Substitutions in a minibinder against a phosphoesterase

The target is a phosphoesterase from an Armatimonadota bacterium.

Target sequence: MKVGIVSDTHDHLENLAEAIRLLNARGVELVLHLGDWVAPFVPVFMTKTAPEPLRCPVKGIFGNNDGDHFLFLQVIAREQTGIEIRKTLLPLELDGRRIVCYHGTEPEITEALVASKRWDVVFAGHTHEAGTREVDGVLHVNPGSLSGIRGGKPGGPATFALYDTATGEAEIITLGE

Starting binder sequence: MRILRGRLGKGGEEFVEKYLKENAKYLKLVMETEYMKVYKLNYEDYVGYVMFYYDEEYDVYDYMEIIEYRR

Co-folded model of the target and the binder:
Amino acid sequence: MKVGIVSDTHDHLENLAEAIRLLNARGVELVLHLGDWVAPFVPVFMTKTAPEPLRCPVKGIFGNNDGDHFLFLQVIAREQTGIEIRKTLLPLELDGRRIVCYHGTEPEITEALVASKRWDVVFAGHTHEAGTREVDGVLHVNPGSLSGIRGGKPGGPATFALYDTATGEAEIITLGE
Amino acid sequence: MRILRGRLGKGGEEFVEKYLKENAKYLKLVMETEYMKVYKLNYEDYVGYVMFYYDEEYDVYDYMEIIEYRR
Repeated sequence: MKVGIVSDTHDHLENLAEAIRLLNARGVELVLHLGDWVAPFVPVFMTKTAPEPLRCPVKGIFGNNDGDHFLFLQVIAREQTGIEIRKTLLPLELDGRRIVCYHGTEPEITEALVASKRWDVVFAGHTHEAGTREVDGVLHVNPGSLSGIRGGKPGGPATFALYDTATGEAEIITLGE
Repeated sequence: MRILRGRLGKGGEEFVEKYLKENAKYLKLVMETEYMKVYKLNYEDYVGYVMFYYDEEYDVYDYMEIIEYRR
């Protein structure tokens, strides 16, 4: 199964539209959004109003900048997005891979998840710094941010990740390359 | 990042129309549905978005203004 991992979109719809086109072109079968969407229109854009809407399901969690969970949930239901949201942690098992999604707000929690020996892969964002690392057989993937905002300023790289459950490998995709 | 939000009761449609007219040169419509309009805000000193969401059940508007960053 090909999985797309996006995070920290922060309402940057142009970058999100490009990412969706790439996710669809790569044959992604599930998208995991790690939080900091931020506004309720982001999930509606992804599923309905983007120039090319996402062709696969979305599951997600909230981040530290998702300030109105009630309005968010009301909007995604009213707009019939089909998106499934968990508050803090999203555990999954895909093709025998034990997966956990966490926004990454508390780095000690990210480290505890990696060290726990319960997961094959930990998806955690928040820092806007894309990358992968492996610790004692556990893969940690930070997809980076689709906003291009880093340190409160524009002009940083916009990224997302791909994960293939068949190989257990991840790839960071930078927009504009 | 700064988020402002509110609920517009009676007269909310007039507020939305006035807001859009008075800020027209700073706004670009980037998304809409039957219930929702979203504009990009591009002021000289900051960038962000505003969403107006019509709640048909109560005949009111929800709005959310997001300031992504300052220049």

All structures and effects on binding described here come from computation, and none was measured in an experiment.

Trial 1. Following Arg5Lys and Met36Phe, predicted binding to the target is reduced. On the binder's first strand, Lys5 keeps the salt bridge that arginine makes with target Asp68. On the third, Phe36 still lies against target Phe41 and Val44 and also reaches Glu79, while binder Asp62 loses touch with target Leu71. The rigid ring may fit less easily than methionine, but neither substitution is tested alone. The starting design remains the running best.

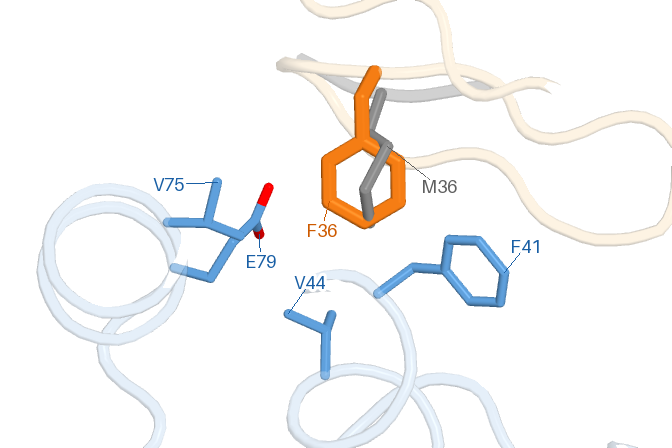
Met36Phe is shown with target Phe41, Val44, Val75 and Glu79, with the old side chain in gray, the new one in orange and target residues in blue. These views use one predicted model apiece and draw its polar contacts as dashes; the text counts only contacts that most of the models share.

Trial 2. For binding to the target, Glu34Lys with Glu65Lys is predicted to be beneficial. Neither position, in a loop and on the fifth strand respectively, touches the target steadily before or after, and binder Asp55 loses its hydrogen bond to target Gln74. The contacts do not explain the gain, though a more positive binder may suit this acidic target. Both lysines are carried forward.

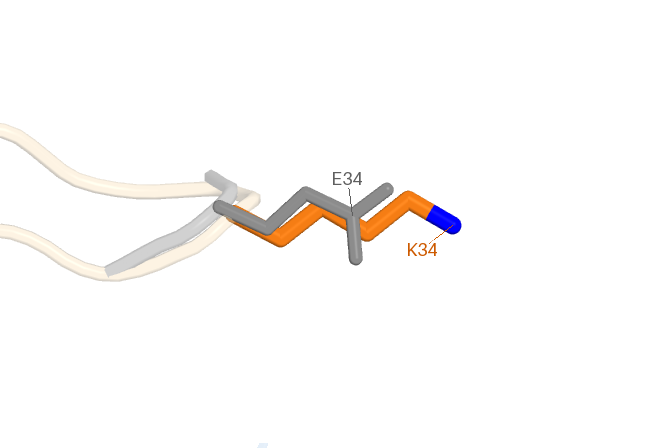
Glu34Lys is shown, with no target residue close enough to be drawn.

Trial 3. Variant Val60Leu behaves in the model as a binder equivalent to the running best. This fifth-strand position makes no lasting contact with either side chain, so the extra carbon probably has nothing to engage. Val60 stays.

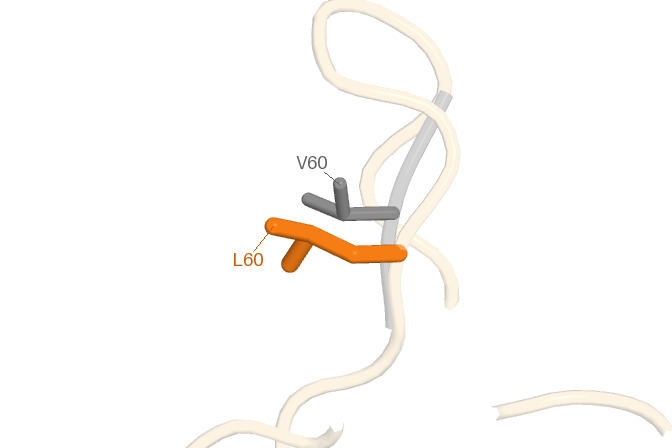
Val60Leu is shown, with no target residue near enough to appear.

Trial 4. Carrying Ile66Thr, the binder is predicted to bind better than the running best. Isoleucine on the fifth strand rests against target Ala39, whereas threonine meets Asp11, in another target loop, and hydrogen-bonds to it. Binder Tyr49 gives up its bond to the Asp11 backbone, binder Glu68 no longer crowds that like charge, and binder Met1 trades target Asn65 for His10. Threonine keeps the branched shape that suits a strand, and its hydroxyl is plausibly the better partner for an aspartate. Thr66 is kept.

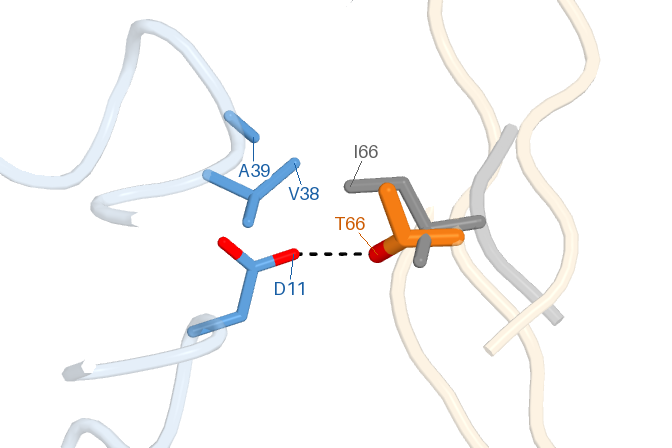
Ile66Thr is shown with target Asp11, Val38 and Ala39.

Trial 5. Following Met64Asp, predicted binding is weakened. Methionine on the fifth strand covers target Ala39 and Pro40, but the shorter aspartate reaches only Pro40. Binder Arg5 also loses its salt bridge to target Asp68 and its hydrogen bond to the Gly67 backbone, and binder Met1 leaves target Val38. A carboxylate seems poorly suited to a nonpolar patch beside an acidic residue. Met64 stays.

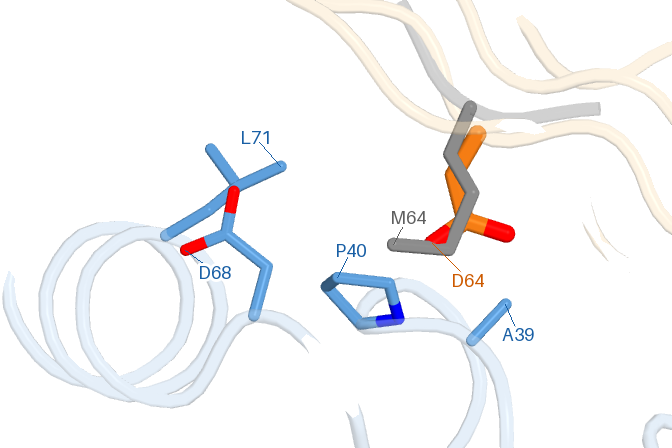
Met64Asp is shown with target Ala39, Pro40, Asp68 and Leu71.

Trial 6. For binding to the target, Tyr53Gln is predicted to be very harmful. The tyrosine, on the fourth strand, lies against Val75, Arg78 and Glu79 of a target helix. Glutamine still touches the first two and hydrogen-bonds to Arg78 and Glu79, but the binder's Met1, Ile3 and Arg5 lose contacts with target His10, Val38 and Gly67, respectively. The new hydrogen bonds apparently cannot replace a broad aromatic surface, and Tyr53 is retained.

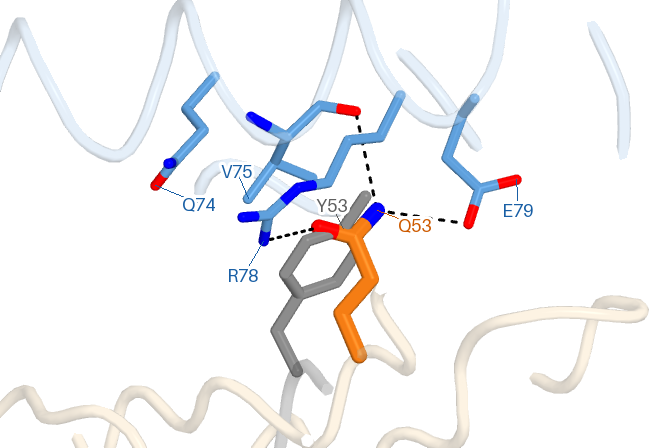
Tyr53Gln is shown with target Gln74, Val75, Arg78 and Glu79.

Trial 7. Variant Glu68Ser is modelled as binding about as well as the running best. The binder's glutamate, on the fifth strand, only grazes target Ile149, and serine makes no steady contact. With this charge already clear of target Asp11, removing it may offer little. The substitution is not taken up.

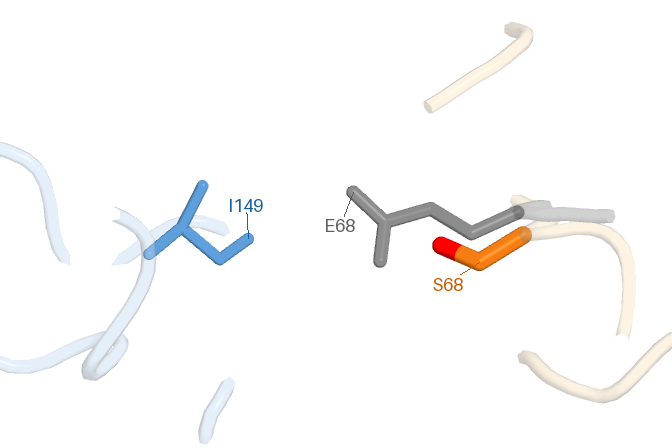
Glu68Ser is shown with target Ile149.

Trial 8. Carrying Tyr35Asn and Thr66Tyr, the binder is expected to bind worse than the running best. In the binder's loop, Tyr35 leans on target Arg78, while asparagine merely brushes Glu79. Tyr66 contacts target Ala39 and forfeits threonine's hydrogen bond to Asp11. Binder Met1, Ile3 and Arg5 also shed contacts. Losing the Asp11 bond could matter, as trial 4 suggests, but either substitution may be responsible. Both are dropped.

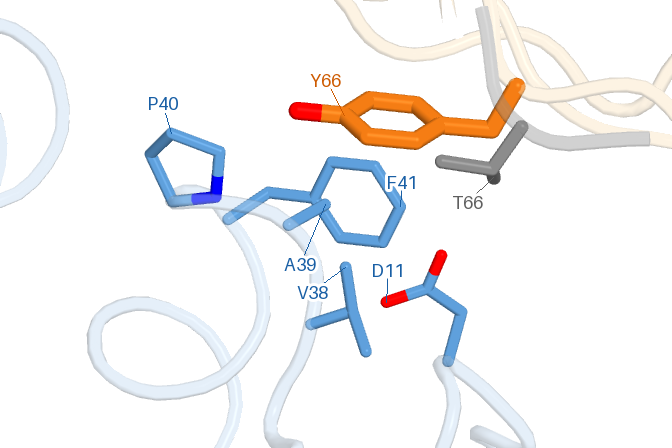
Thr66Tyr is shown with target Asp11, Val38, Ala39, Pro40 and Phe41.

Trial 9. Following Arg71Pro, predicted binding is essentially unaltered. The binder's last residue hardly reaches target Gly152 as arginine and has no stable partner as proline. A loose chain end can probably tolerate even proline's constrained backbone. Arg71 stays.

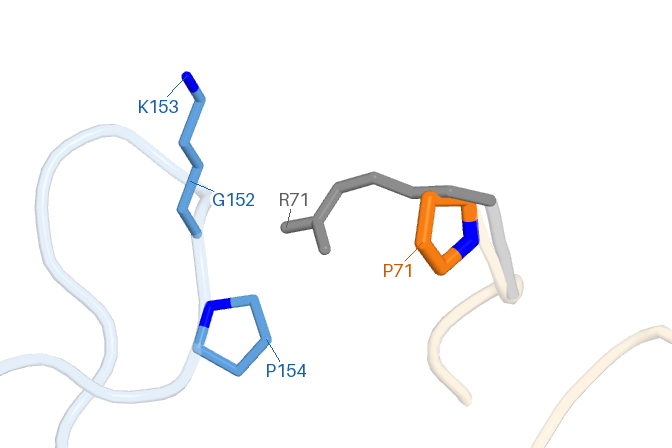
Arg71Pro is shown with target Gly152, Lys153 and Pro154.

Trial 10. For binding to the target, Met64Tyr is computed to be harmful. Tyrosine keeps methionine's contacts with target Ala39 and Pro40 and adds Leu71, and binder Asp55 regains its hydrogen bond to target Gln74. These gains leave the decline unexplained. Taken with trial 5, the result suggests that this site prefers a flexible, nonpolar chain, and Met64 is retained.

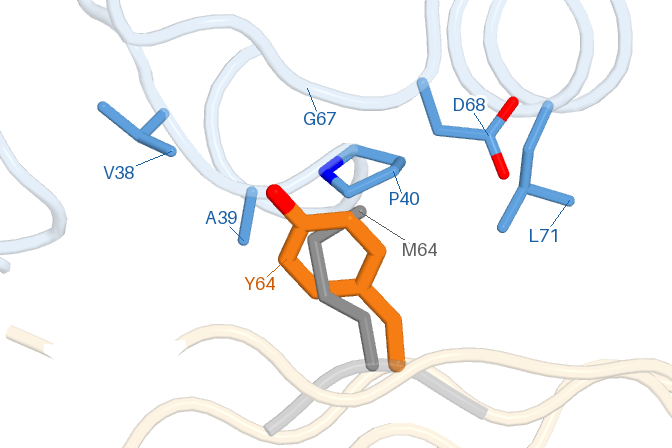
Met64Tyr is shown with target Val38, Ala39, Pro40, Gly67, Asp68 and Leu71.

Trial 11. Variant Glu32Arg with Met36Arg is predicted to be a severely compromised binder. In the running best, Glu32 on the second strand scarcely meets target Thr49, while Met36 sits against target Phe41 and Val44. The variant has no reliably predicted binding position, so its contacts cannot be read. Placing a charge on that hydrophobic patch is a plausible cause, though the substitutions are not separated. Neither is kept.

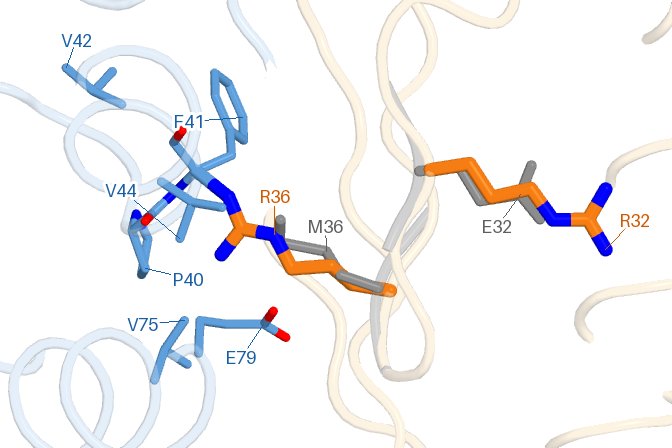
Met36Arg and Glu32Arg are shown with target Pro40, Phe41, Val42, Val44, Val75 and Glu79.

Trial 12. Carrying Met31Gly and Tyr49Phe, the binder is predicted to bind far worse than the running best. Met31, on the second strand, spans target Phe41, Val44, Phe45 and Thr49, and glycine loses all of this helical surface. On the fourth strand, Phe49 preserves tyrosine's contacts with target Asp11, Leu13 and Phe41. Binder Arg5 loses its bond to the target's Gly67 backbone. The missing methionine looks the likelier cause, although the pair cannot establish that. Both are discarded.

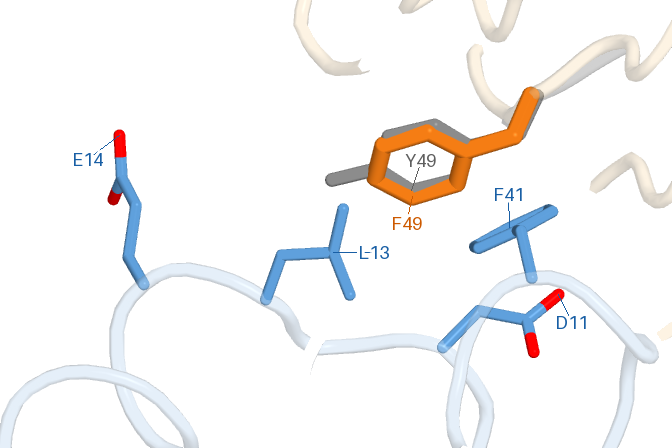
Tyr49Phe is shown with target Asp11, Leu13, Glu14 and Phe41.

Trial 13. Following Tyr49Arg, predicted binding is reduced. Arginine still contacts target Asp11 and Phe41, hydrogen-bonds to the Asp11 backbone and forms a salt bridge with Glu14, but it loses Leu13. An aromatic ring against Leu13 and Phe41 seems worth more than these polar links, which are probably exposed to water. Tyr49 stays.

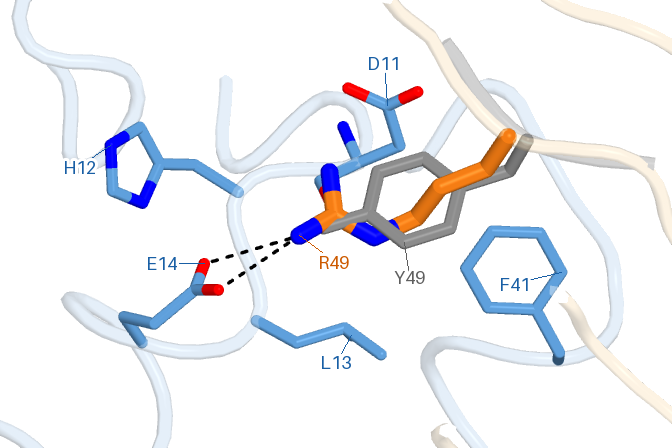
Tyr49Arg is shown with target Asp11, His12, Leu13, Glu14 and Phe41.

Trial 14. For binding to the target, Met51Phe is predicted to be detrimental. Methionine on the fourth strand touches target Pro40 and Phe41, and phenylalanine adds Ala39. Target Glu79 exchanges contact with binder Tyr53 for contact with binder Met36. The ring may be too bulky for the space opposite Pro40, and it is not kept.

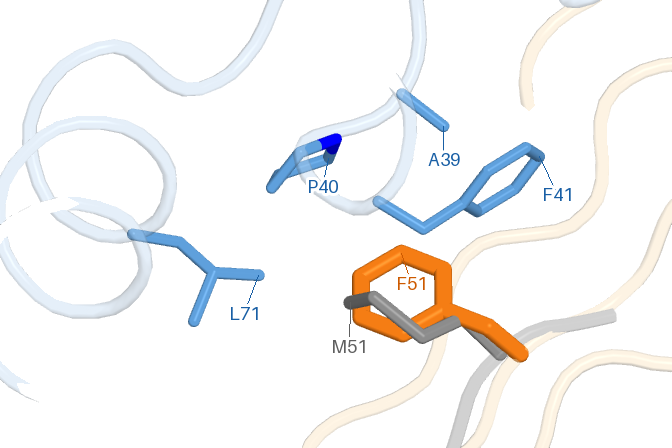
Met51Phe is shown with target Ala39, Pro40, Phe41 and Leu71.

Trial 15. Variant Met51Gly behaves in the model as a greatly improved binder. Glycine gives up methionine's contacts with target Pro40 and Phe41, but binder Tyr53 now reaches Pro40 and Leu71 while leaving Glu79, which binder Tyr35 picks up. Binder Met31 loses target Val44. Removing the side chain may let the sheet and Tyr53 settle closer to the target, which would also fit the decline with phenylalanine. Gly51 is kept.

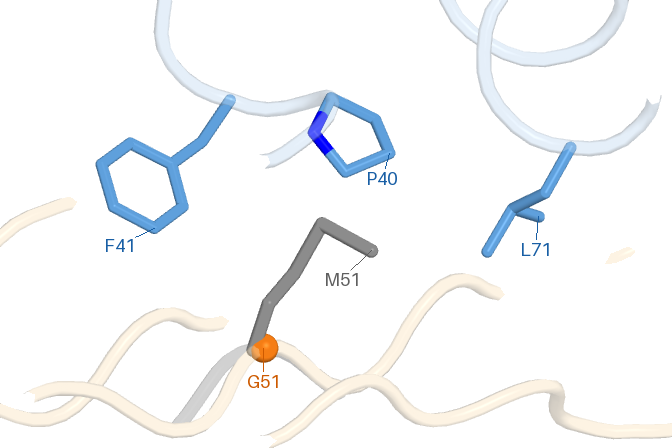
Met51Gly is shown with target Pro40, Phe41 and Leu71.

The best design overall carries Glu34Lys, Met51Gly, Glu65Lys and Ile66Thr. It is predicted to bind far better than the starting design, and its interface is modelled with confidence.

Final binder sequence: MRILRGRLGKGGEEFVEKYLKENAKYLKLVMETKYMKVYKLNYEDYVGYVGFYYDEEYDVYDYMKTIEYRR

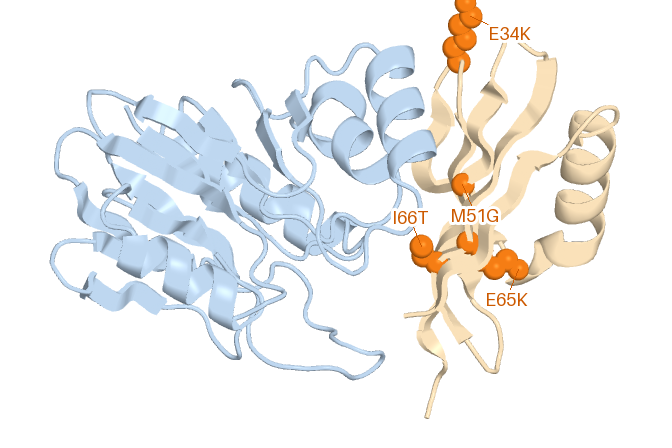
The whole final complex is shown with the target in pale blue, the binder in pale orange and the side chains that differ from the start as orange spheres.

Against this target, the predictions favor a sheet that covers the hydrophobic surface around target Pro40 and Phe41 without crowding it. Binder Met31, Met36, Val38 and Tyr49 surround Phe41, although the methionines were replaced only in paired substitutions and Val38 was never varied. The favored side chains are a flexible, nonpolar one at binder position 64, aromatic rings at 49 and 53, and none at 51, where glycine appears to make room for Tyr53 to reach target Pro40 and Leu71.

Around this core, the predictions favor a small hydroxyl group at binder position 66 for target Asp11. The final model also pairs binder Arg5 with target Asp68, binder Thr33 with target Glu79, and binder Asp55 with target Arg78. Lysines at binder positions 34 and 65 help as a pair without steady contact, while the substitutions tried at 60, 68 and 71 matter little. The predictions argue against larger rings at 51 and 64, charges on the nonpolar patches, and trading either Tyr49 or Tyr53 for a polar side chain, even one that adds hydrogen bonds.